Q: The target is the bacteriophage Gp15 protein from Acidaminococcaceae.

Target sequence: MVDAKKIEFEFKKYMDIYKADPELGHLMQQMTFQELFNEKFMKENSKFASMDDMLFKSDFGLTNPLEIEKVNQDKWNAFIAKNTECENWHQFGKLAMIEWMKTVIDLWAQLKEKRAKDAKNAKKAEKKAQKEKE

Starting minibinder sequence: GPSEEEIKERLRSFLEKYKAAKNDEEFDPVLLRFLTFLQIITAGAKPPNELKKMKEELKQKIKSGEDVDKESIIKRIEEILAS

This is the structural model for those sequences.
Amino acid sequence: MVDAKKIEFEFKKYMDIYKADPELGHLMQQMTFQELFNEKFMKENSKFASMDDMLFKSDFGLTNPLEIEKVNQDKWNAFIAKNTECENWHQFGKLAMIEWMKTVIDLWAQLKEKRAKDAKNAKKAEKKAQKEKE
Amino acid sequence: GPSEEEIKERLRSFLEKYKAAKNDEEFDPVLLRFLTFLQIITAGAKPPNELKKMKEELKQKIKSGEDVDKESIIKRIEEILAS
Repeated sequence: MVDAKKIEFEFKKYMDIYKADPELGHLMQQMTFQELFNEKFMKENSKFASMDDMLFKSDFGLTNPLEIEKVNQDKWNAFIAKNTECENWHQFGKLAMIEWMKTVIDLWAQLKEKRAKDAKNAKKAEKKAQKEKE
Repeated sequence: GPSEEEIKERLRSFLEKYKAAKNDEEFDPVLLRFLTFLQIITAGAKPPNELKKMKEELKQKIKSGEDVDKESIIKRIEEILAS
């Protein structure tokens, strides 16, 4: 069983970072269900190999995760509680979002650092070229 | 996970976005999304070898400060799509 208070704390922490950075907010709007509930996440956090596996074994006749909101939510949440360490679907989704947000933040930070180095190196090269003309 | 065809369709979409990017400001978000995609699809038990290699190379270039050349990425994607 995962710690619900830790999930809420981390979710708020990362959401605040995303709200403060327009590029991260934009990328979150483009996130797909497949990226969120990828195979790695599903294998680490559920009894299922994939989202397709979860939908099939739930026996609600679902073929598309967007259809989950249309089934009886008490029954869906009971299925989630049986087959994951989460209490319900909402918590499971937050956990998936936390993992996605962490990955994107790390990559964005690395890219920003590279661009800062690129700008610094370009300025250094410009200064060197000017000095050699003198 | 995603089928070979689903992966190829995503790669075609990225190819269009890379070709449309005119400067670093437009390129960097596409690169971020692409690396996120590569990390996700290569995290499975038997990741596509060429995509895993591309992911590792791009991440290493960013970390080391080497140029991440847009045309090189386009060429690599086109080669994967052709195979």

A: Every structure and change in binding described here is a computer prediction, not a laboratory measurement.

Q: What happens with glutamate in place of Pro29 and phenylalanine in place of Leu32, both in the binder's second helix?

A: Predicted binding is reduced, so the starting sequence remains the parent. Pro29 rests against the target's Glu23, and Leu32 sits among its Leu27, Val104, Leu107 and Trp108. The mutant has no reliably modelled placement. A ring may crowd that hydrophobic patch, or the new glutamate may repel Glu23.

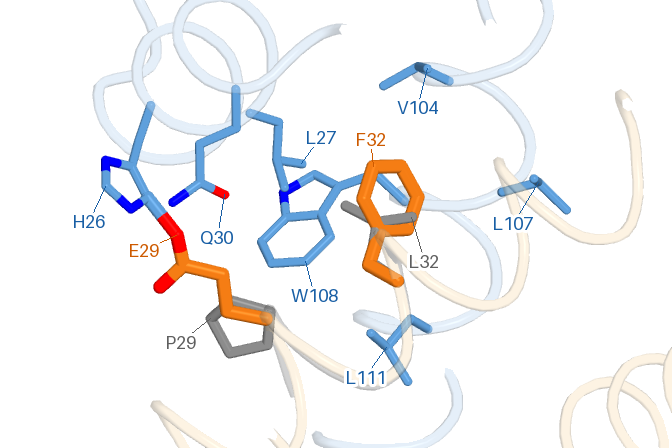
Phenylalanine in place of Leu32 and glutamate in place of Pro29 near the target's Leu27 and Trp108, with old side chains gray, new ones orange and target residues blue. Only one of the repeated predictions is pictured each time, with dashes for its possible hydrogen bonds; the discussion ignores those that don't recur across predictions.

Q: And valine in place of Thr36 in helix 2, with methionine in place of Lys59 in helix 3?

A: Predicted affinity rises, and this becomes the parent sequence. Thr36 only grazes the target's Trp100, Val104 and Leu107, whereas valine lies against its Glu35. Methionine turns the lysine's faint contact with target Leu107 into steady packing. Binder Asp28 loses touch with Leu111, and Leu32 with Val104. Shedding polar groups near a hydrophobic surface plausibly helps, though neither mutation can be credited alone.

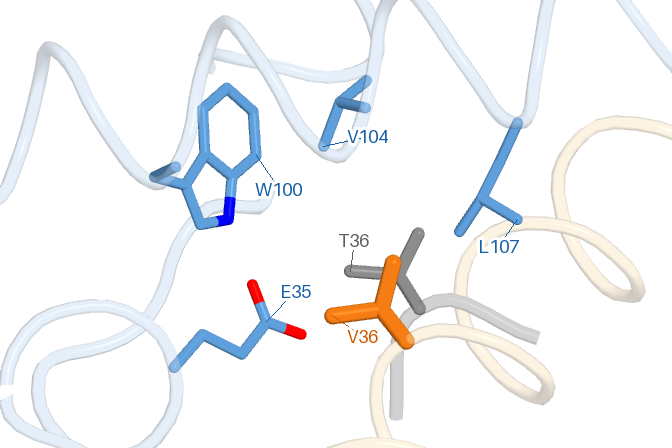
Valine in place of Thr36, with the target's Glu35, Trp100, Val104 and Leu107.

Q: What about proline in place of Glu50, in helix 3?

A: Predicted binding is unchanged, and the parent stays. Neither residue makes lasting contact with the target. Proline often disrupts helices, but it seems tolerated this near the start of one.

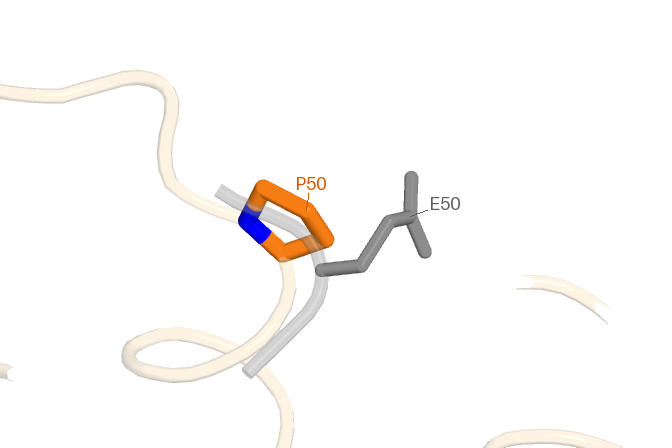
Proline in place of Glu50, with no target residue near enough to show.

Q: How does the design fare with lysine in place of Gln39 in helix 2 and arginine in place of Gly44 in the following loop?

A: It is expected to be a stronger binder, and both mutations are kept. The glutamine skims the target's Thr103 and Leu107, while the longer lysine settles against Thr103. Arginine, like the glycine, only brushes target Glu39. Firmer packing or added positive charge near that acid could explain the gain.

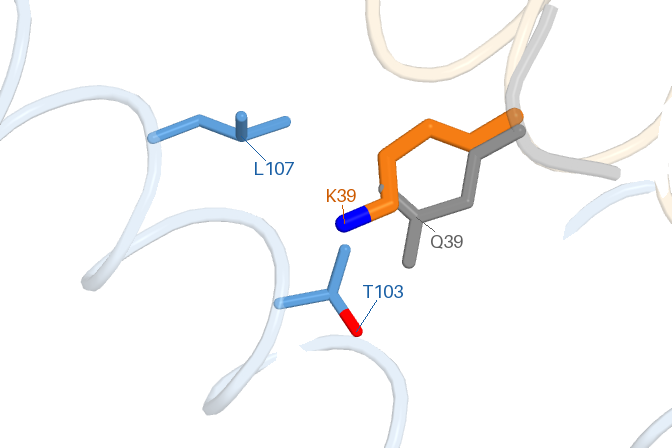
Lysine in place of Gln39, with the target's Thr103 and Leu107.

Q: What comes of asparagine in place of Asp28 and lysine in place of Arg33, both in helix 2?

A: Predicted affinity falls sharply, and the pair is discarded. In the parent, Asp28 lies against the target's Trp108 and forms a salt bridge with its Arg115. Arg33 touches target Leu27, hydrogen-bonds to Gln30 and pairs with Glu35. The mutant's position on the target is uncertain. Lysine keeps its charge and asparagine does not, so the loss of Asp28 is the likelier cause.

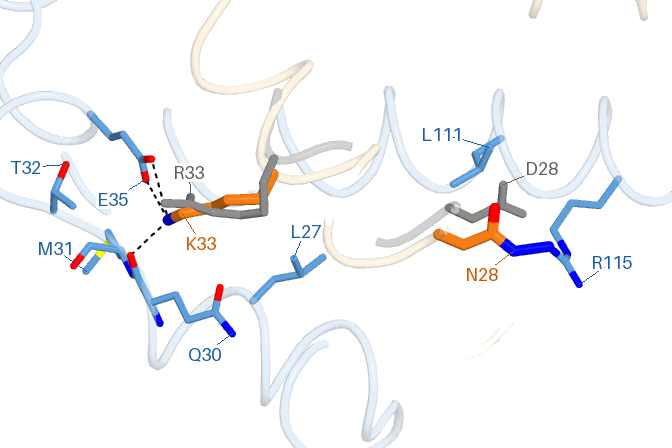
Lysine in place of Arg33 and asparagine in place of Asp28, with target residues including Gln30, Glu35 and Arg115.

Q: Suppose asparagine in place of Asp28 comes with valine in place of Ala45, in the loop after helix 2?

A: This is expected to be a much weaker binder, so the parent stands. Ala45 has only a glancing contact with the target's Glu39, and again no dependable arrangement emerges. The shared asparagine is the suspect: it matches aspartate in size but cannot form a salt bridge with target Arg115.

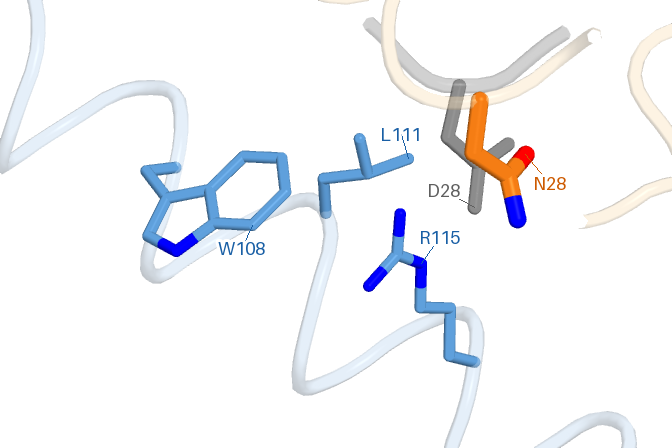
Asparagine in place of Asp28, with the target's Trp108, Leu111 and Arg115.

Q: And isoleucine in place of Pro29, with phenylalanine in place of Ile62 in helix 3?

A: Predicted binding is greatly reduced, and neither is kept. The new isoleucine retains proline's contact with target Trp108 and adds His26. Phenylalanine holds on to the target's Leu111 and Lys114 but loses Gln110. Binder Asp67 also comes close to target Asp118, so repulsion between the acids may contribute.

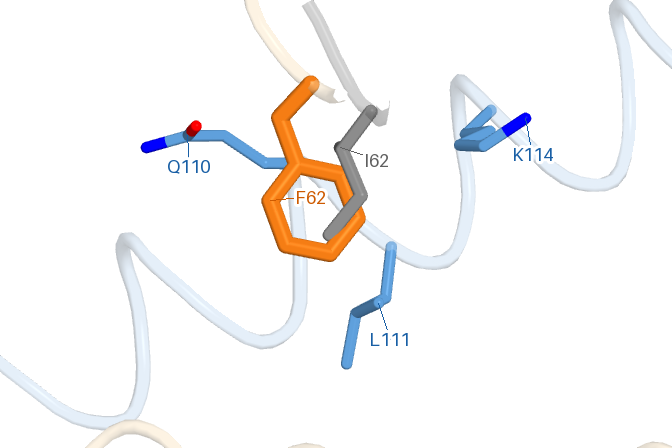
Phenylalanine in place of Ile62, with the target's Gln110, Leu111 and Lys114.

Q: What does glutamate in place of Ala43 do, at the end of helix 2?

A: Predicted affinity increases, making this the parent sequence. Both residues lie against the target's Lys40. A negative charge beside that lysine is probably favorable, although no salt bridge appears. The gain comes despite binder Pro29 slipping off Trp108 and Arg33 packing less against Gln30.

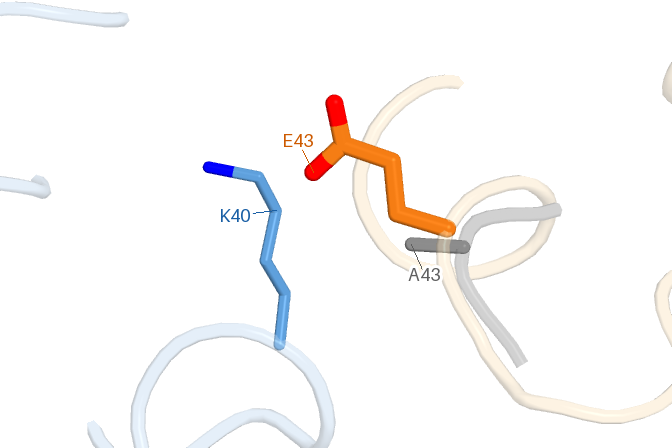
Glutamate in place of Ala43, beside the target's Lys40.

Q: What about phenylalanine in place of Leu35, in helix 2?

A: Predicted affinity drops steeply, and the leucine stays. The ring presses on target Leu107, which leucine hardly reaches. Binder Gly1, Pro29 and Arg33 gain contacts too, but Asp28 and Leu31 come away from the target's Leu111, and Asp28 packs less against Arg115. The bulkier side chain may lever this part of the helix off the surface.

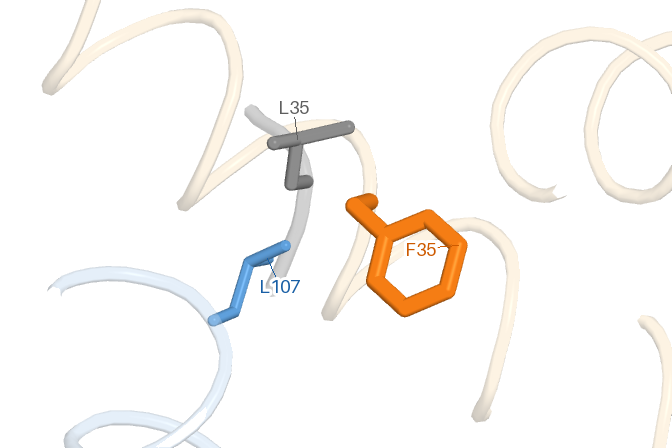
Phenylalanine in place of Leu35, beside the target's Leu107.

Q: And tyrosine in place of Asp24 with leucine in place of Lys39, both in helix 2?

A: A far weaker binder is expected, so the parent is retained. The binder docks differently. Asp24's salt bridge with target Arg115 is gone, and the tyrosine just grazes target Lys94. Position 39 moves from the target's Thr103 to its Met31. Losing the charge pair may remove an anchor, though the leucine could also favor the shift.

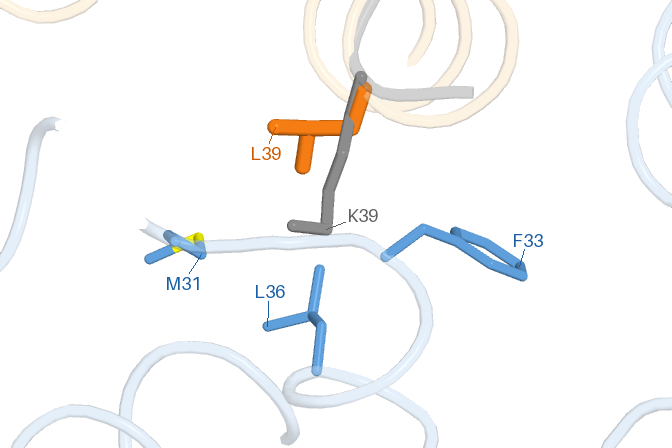
Leucine in place of Lys39 near the target's Met31, Phe33 and Leu36, with the old binder overlaid on the new pose.

Q: How about lysine in place of Ala45?

A: Predicted affinity holds steady, and the parent keeps its alanine. Both versions hydrogen-bond to the target's Glu39 through the binder's backbone, which may be why the side chain makes little difference.

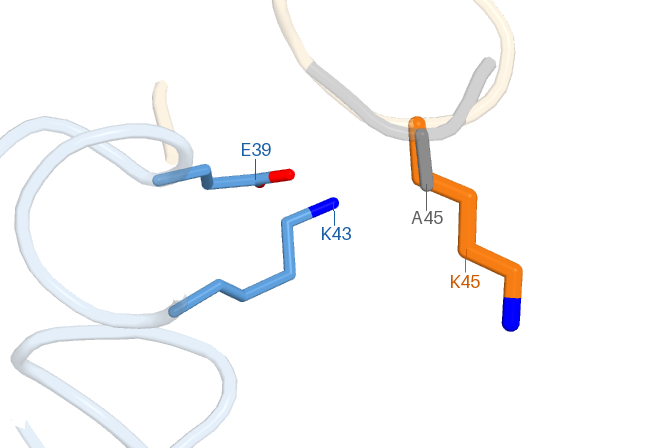
Lysine in place of Ala45, with the target's Glu39 and Lys43.

Q: What follows from methionine in place of Ile40 in helix 2 and tryptophan in place of Ile62?

A: Predicted binding is strongly reduced, and both are dropped. Methionine keeps contact with target Glu35 and adds Asn38. Tryptophan stays by target Gln110 but trades Lys114 for Leu111. Although binder Pro29, Arg33 and Val36 gain contacts, Leu31, Met59 and Val68 lose theirs with Leu111, Leu107 and Lys114, respectively. The large ring may push its neighbors away from the target.

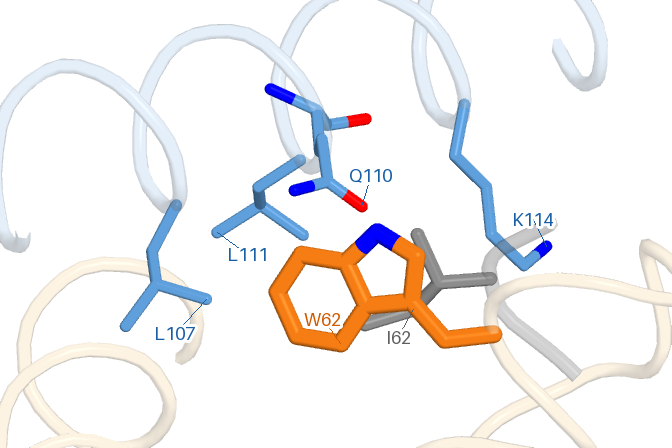
Tryptophan in place of Ile62, with the target's Leu107, Gln110, Leu111 and Lys114.

Q: What does lysine in place of Arg33 do by itself?

A: Predicted binding is improved, and the mutation joins the parent sequence. Lysine gives up target Leu27 but preserves the hydrogen bond to Gln30's backbone and the salt bridge with Glu35. Binder Pro29 and Val36 regain Trp108 and Glu35, respectively, while Arg10 loses its bridge to Glu35. The slimmer side chain may let the helix seat better. This also strengthens the case against asparagine in the earlier pairing.

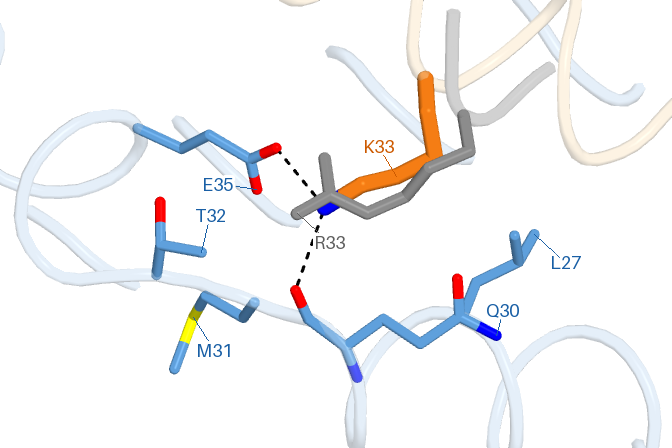
Lysine in place of Arg33, with target residues including Leu27, Gln30 and Glu35.

Q: And alanine in place of Thr42 in helix 2, with proline in place of Ala45?

A: Predicted affinity rises, so both carry forward. Position 42 has no lasting target contact either way. Ala45 lightly touches the target's Lys43, and proline brushes Glu39 as well. Binder Arg44 now forms a salt bridge with that glutamate. Proline may stiffen the loop in a helpful shape, but its effect is not separated from the alanine's.

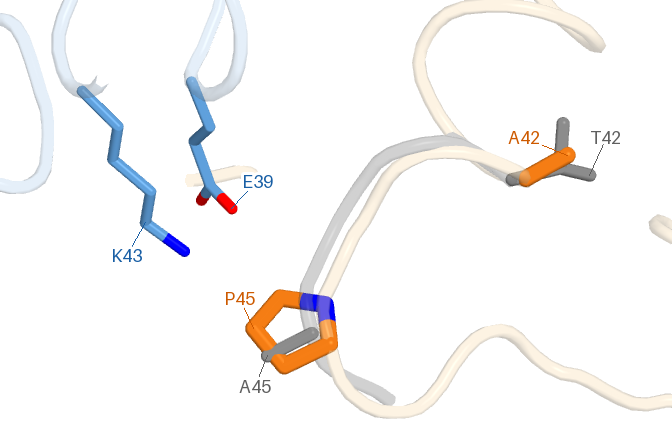
Proline in place of Ala45 and alanine in place of Thr42, with the target's Glu39 and Lys43.

Q: What about valine in place of Leu32 and asparagine in place of Ile41, both in helix 2?

A: A stronger binder is predicted, and it becomes the parent. Valine keeps the target's Leu27 and Trp108 but no longer reaches Val104, Leu107 or Leu111. Binder Asp28 gains contact with Leu111 as Ile62 loses it, and neither residue at 41 engages the target steadily. The contacts do not readily explain the gain, though a preference for less bulk at 32 would fit the earlier phenylalanine result.

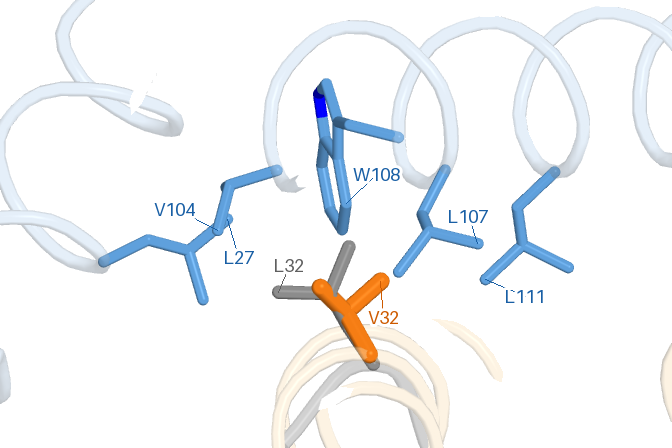
Valine in place of Leu32, with the target's Leu27, Val104, Leu107, Trp108 and Leu111.

Q: How do asparagine in place of Arg44 and histidine in place of Lys63, in helix 3, turn out?

A: Predicted affinity decreases greatly, and the parent stands. Histidine makes a hydrogen bond to target Gln110, which the lysine only skims. However, the short, neutral asparagine loses arginine's packing and salt bridge with target Glu39, and binder Lys39 leaves Thr103. These losses probably outweigh the new bond.

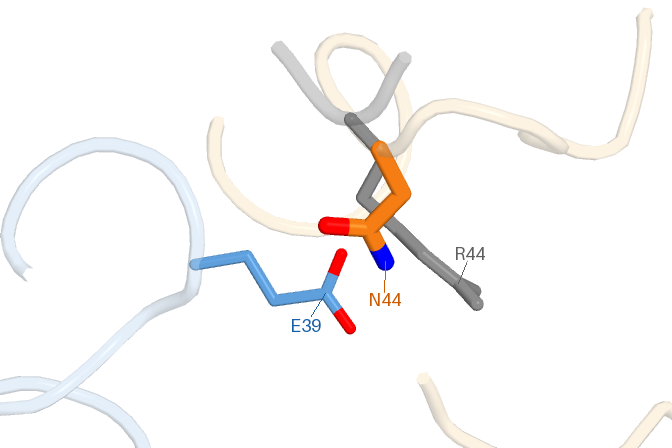
Asparagine in place of Arg44, beside the target's Glu39.

Q: And arginine in place of Gly1, at the binder's N terminus, with methionine in place of Ile62?

A: Predicted binding is reduced, so neither is adopted. Arginine swaps glycine's backbone hydrogen bond to target Glu39 for a salt bridge, while binder Arg44 loses its packing there. Methionine keeps target Gln110 and adds Leu111, and the backbones of binder Lys61 and Ser64 bond to Lys114. The added contacts leave the decline unexplained, unless the arginines compete for Glu39.

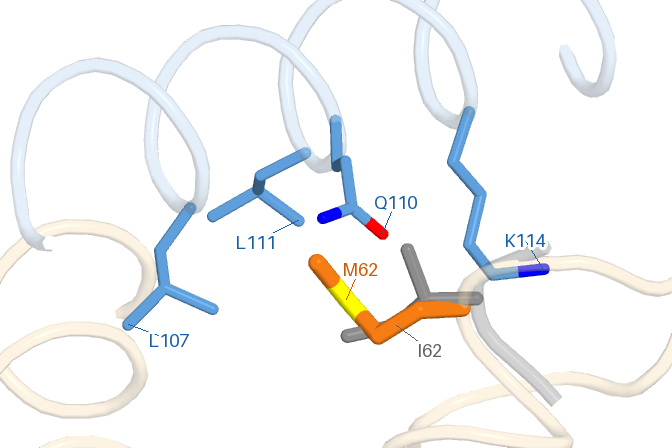
Methionine in place of Ile62, with the target's Leu107, Gln110, Leu111 and Lys114.

Q: What happens with glutamate in place of Lys33 and threonine in place of Ile62?

A: Predicted affinity falls, and the parent is kept. Glutamate still touches target Gln30 but loses the hydrogen bond to its backbone and the salt bridge with Glu35. Threonine keeps target Gln110 and adds Leu111. Binder Arg10 and Asp67 gain bridges to Glu35 and Lys114, respectively, while Arg44 packs less against Glu39 and Glu66 loses its backbone bond to Lys114. Reversing the charge beside Glu35 is a plausible cause, though threonine may share in it.

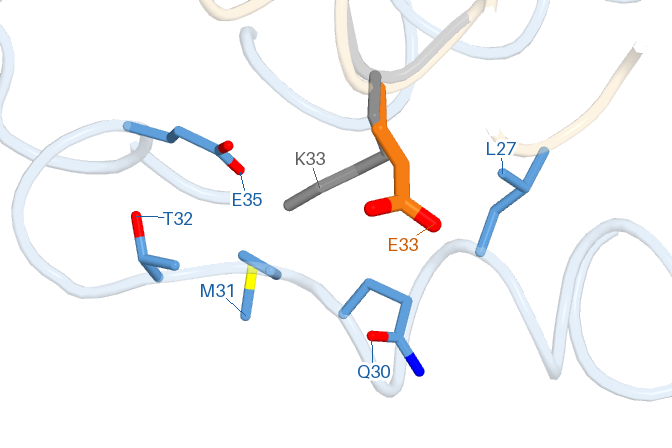
Glutamate in place of Lys33, with target residues including Gln30 and Glu35.

Q: Which design is best overall?

A: The one that adds Val32 and Asn41, on top of Lys33, Val36, Lys39, Ala42, Glu43, Arg44, Pro45 and Met59. Its predicted binding is far better than the starting design's, and its interface is modelled with confidence.

Final sequence: GPSEEEIKERLRSFLEKYKAAKNDEEFDPVLVKFLVFLKINAERPKPPNELKKMKEELMQKIKSGEDVDKESIIKRIEEILAS

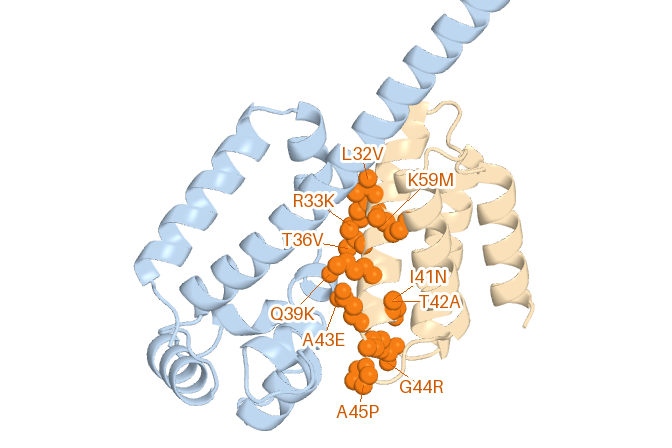
The final complex, with the target pale blue, the binder pale orange and side chains that differ from the start as orange spheres.

Q: What does this target want from a binder?

A: The predictions favor modest hydrophobic side chains flanked by matching charges, mostly along helix 2. Binder Pro29, Leu31, Val32, Leu35 and Met59 cover the target's Leu27, Leu107, Trp108 and Leu111. Val36 and Ile40 lie against its Glu35, Lys39 against Thr103, and Ile62 against Gln110. Acids are favored at binder positions 24 and 28, facing Arg115, and at 43, facing Lys40. Positive charges suit 33, where lysine outdoes arginine beside Glu35, and 44, beside Glu39.

The predictions disfavor removing or reversing those charges, or putting aromatic rings at 32, 35 or 62. Every design replacing Pro29 or Ile62 also fares worse. Most of these mutations come in pairs, so the firmest evidence is for Lys33 and Glu43 and against Phe35.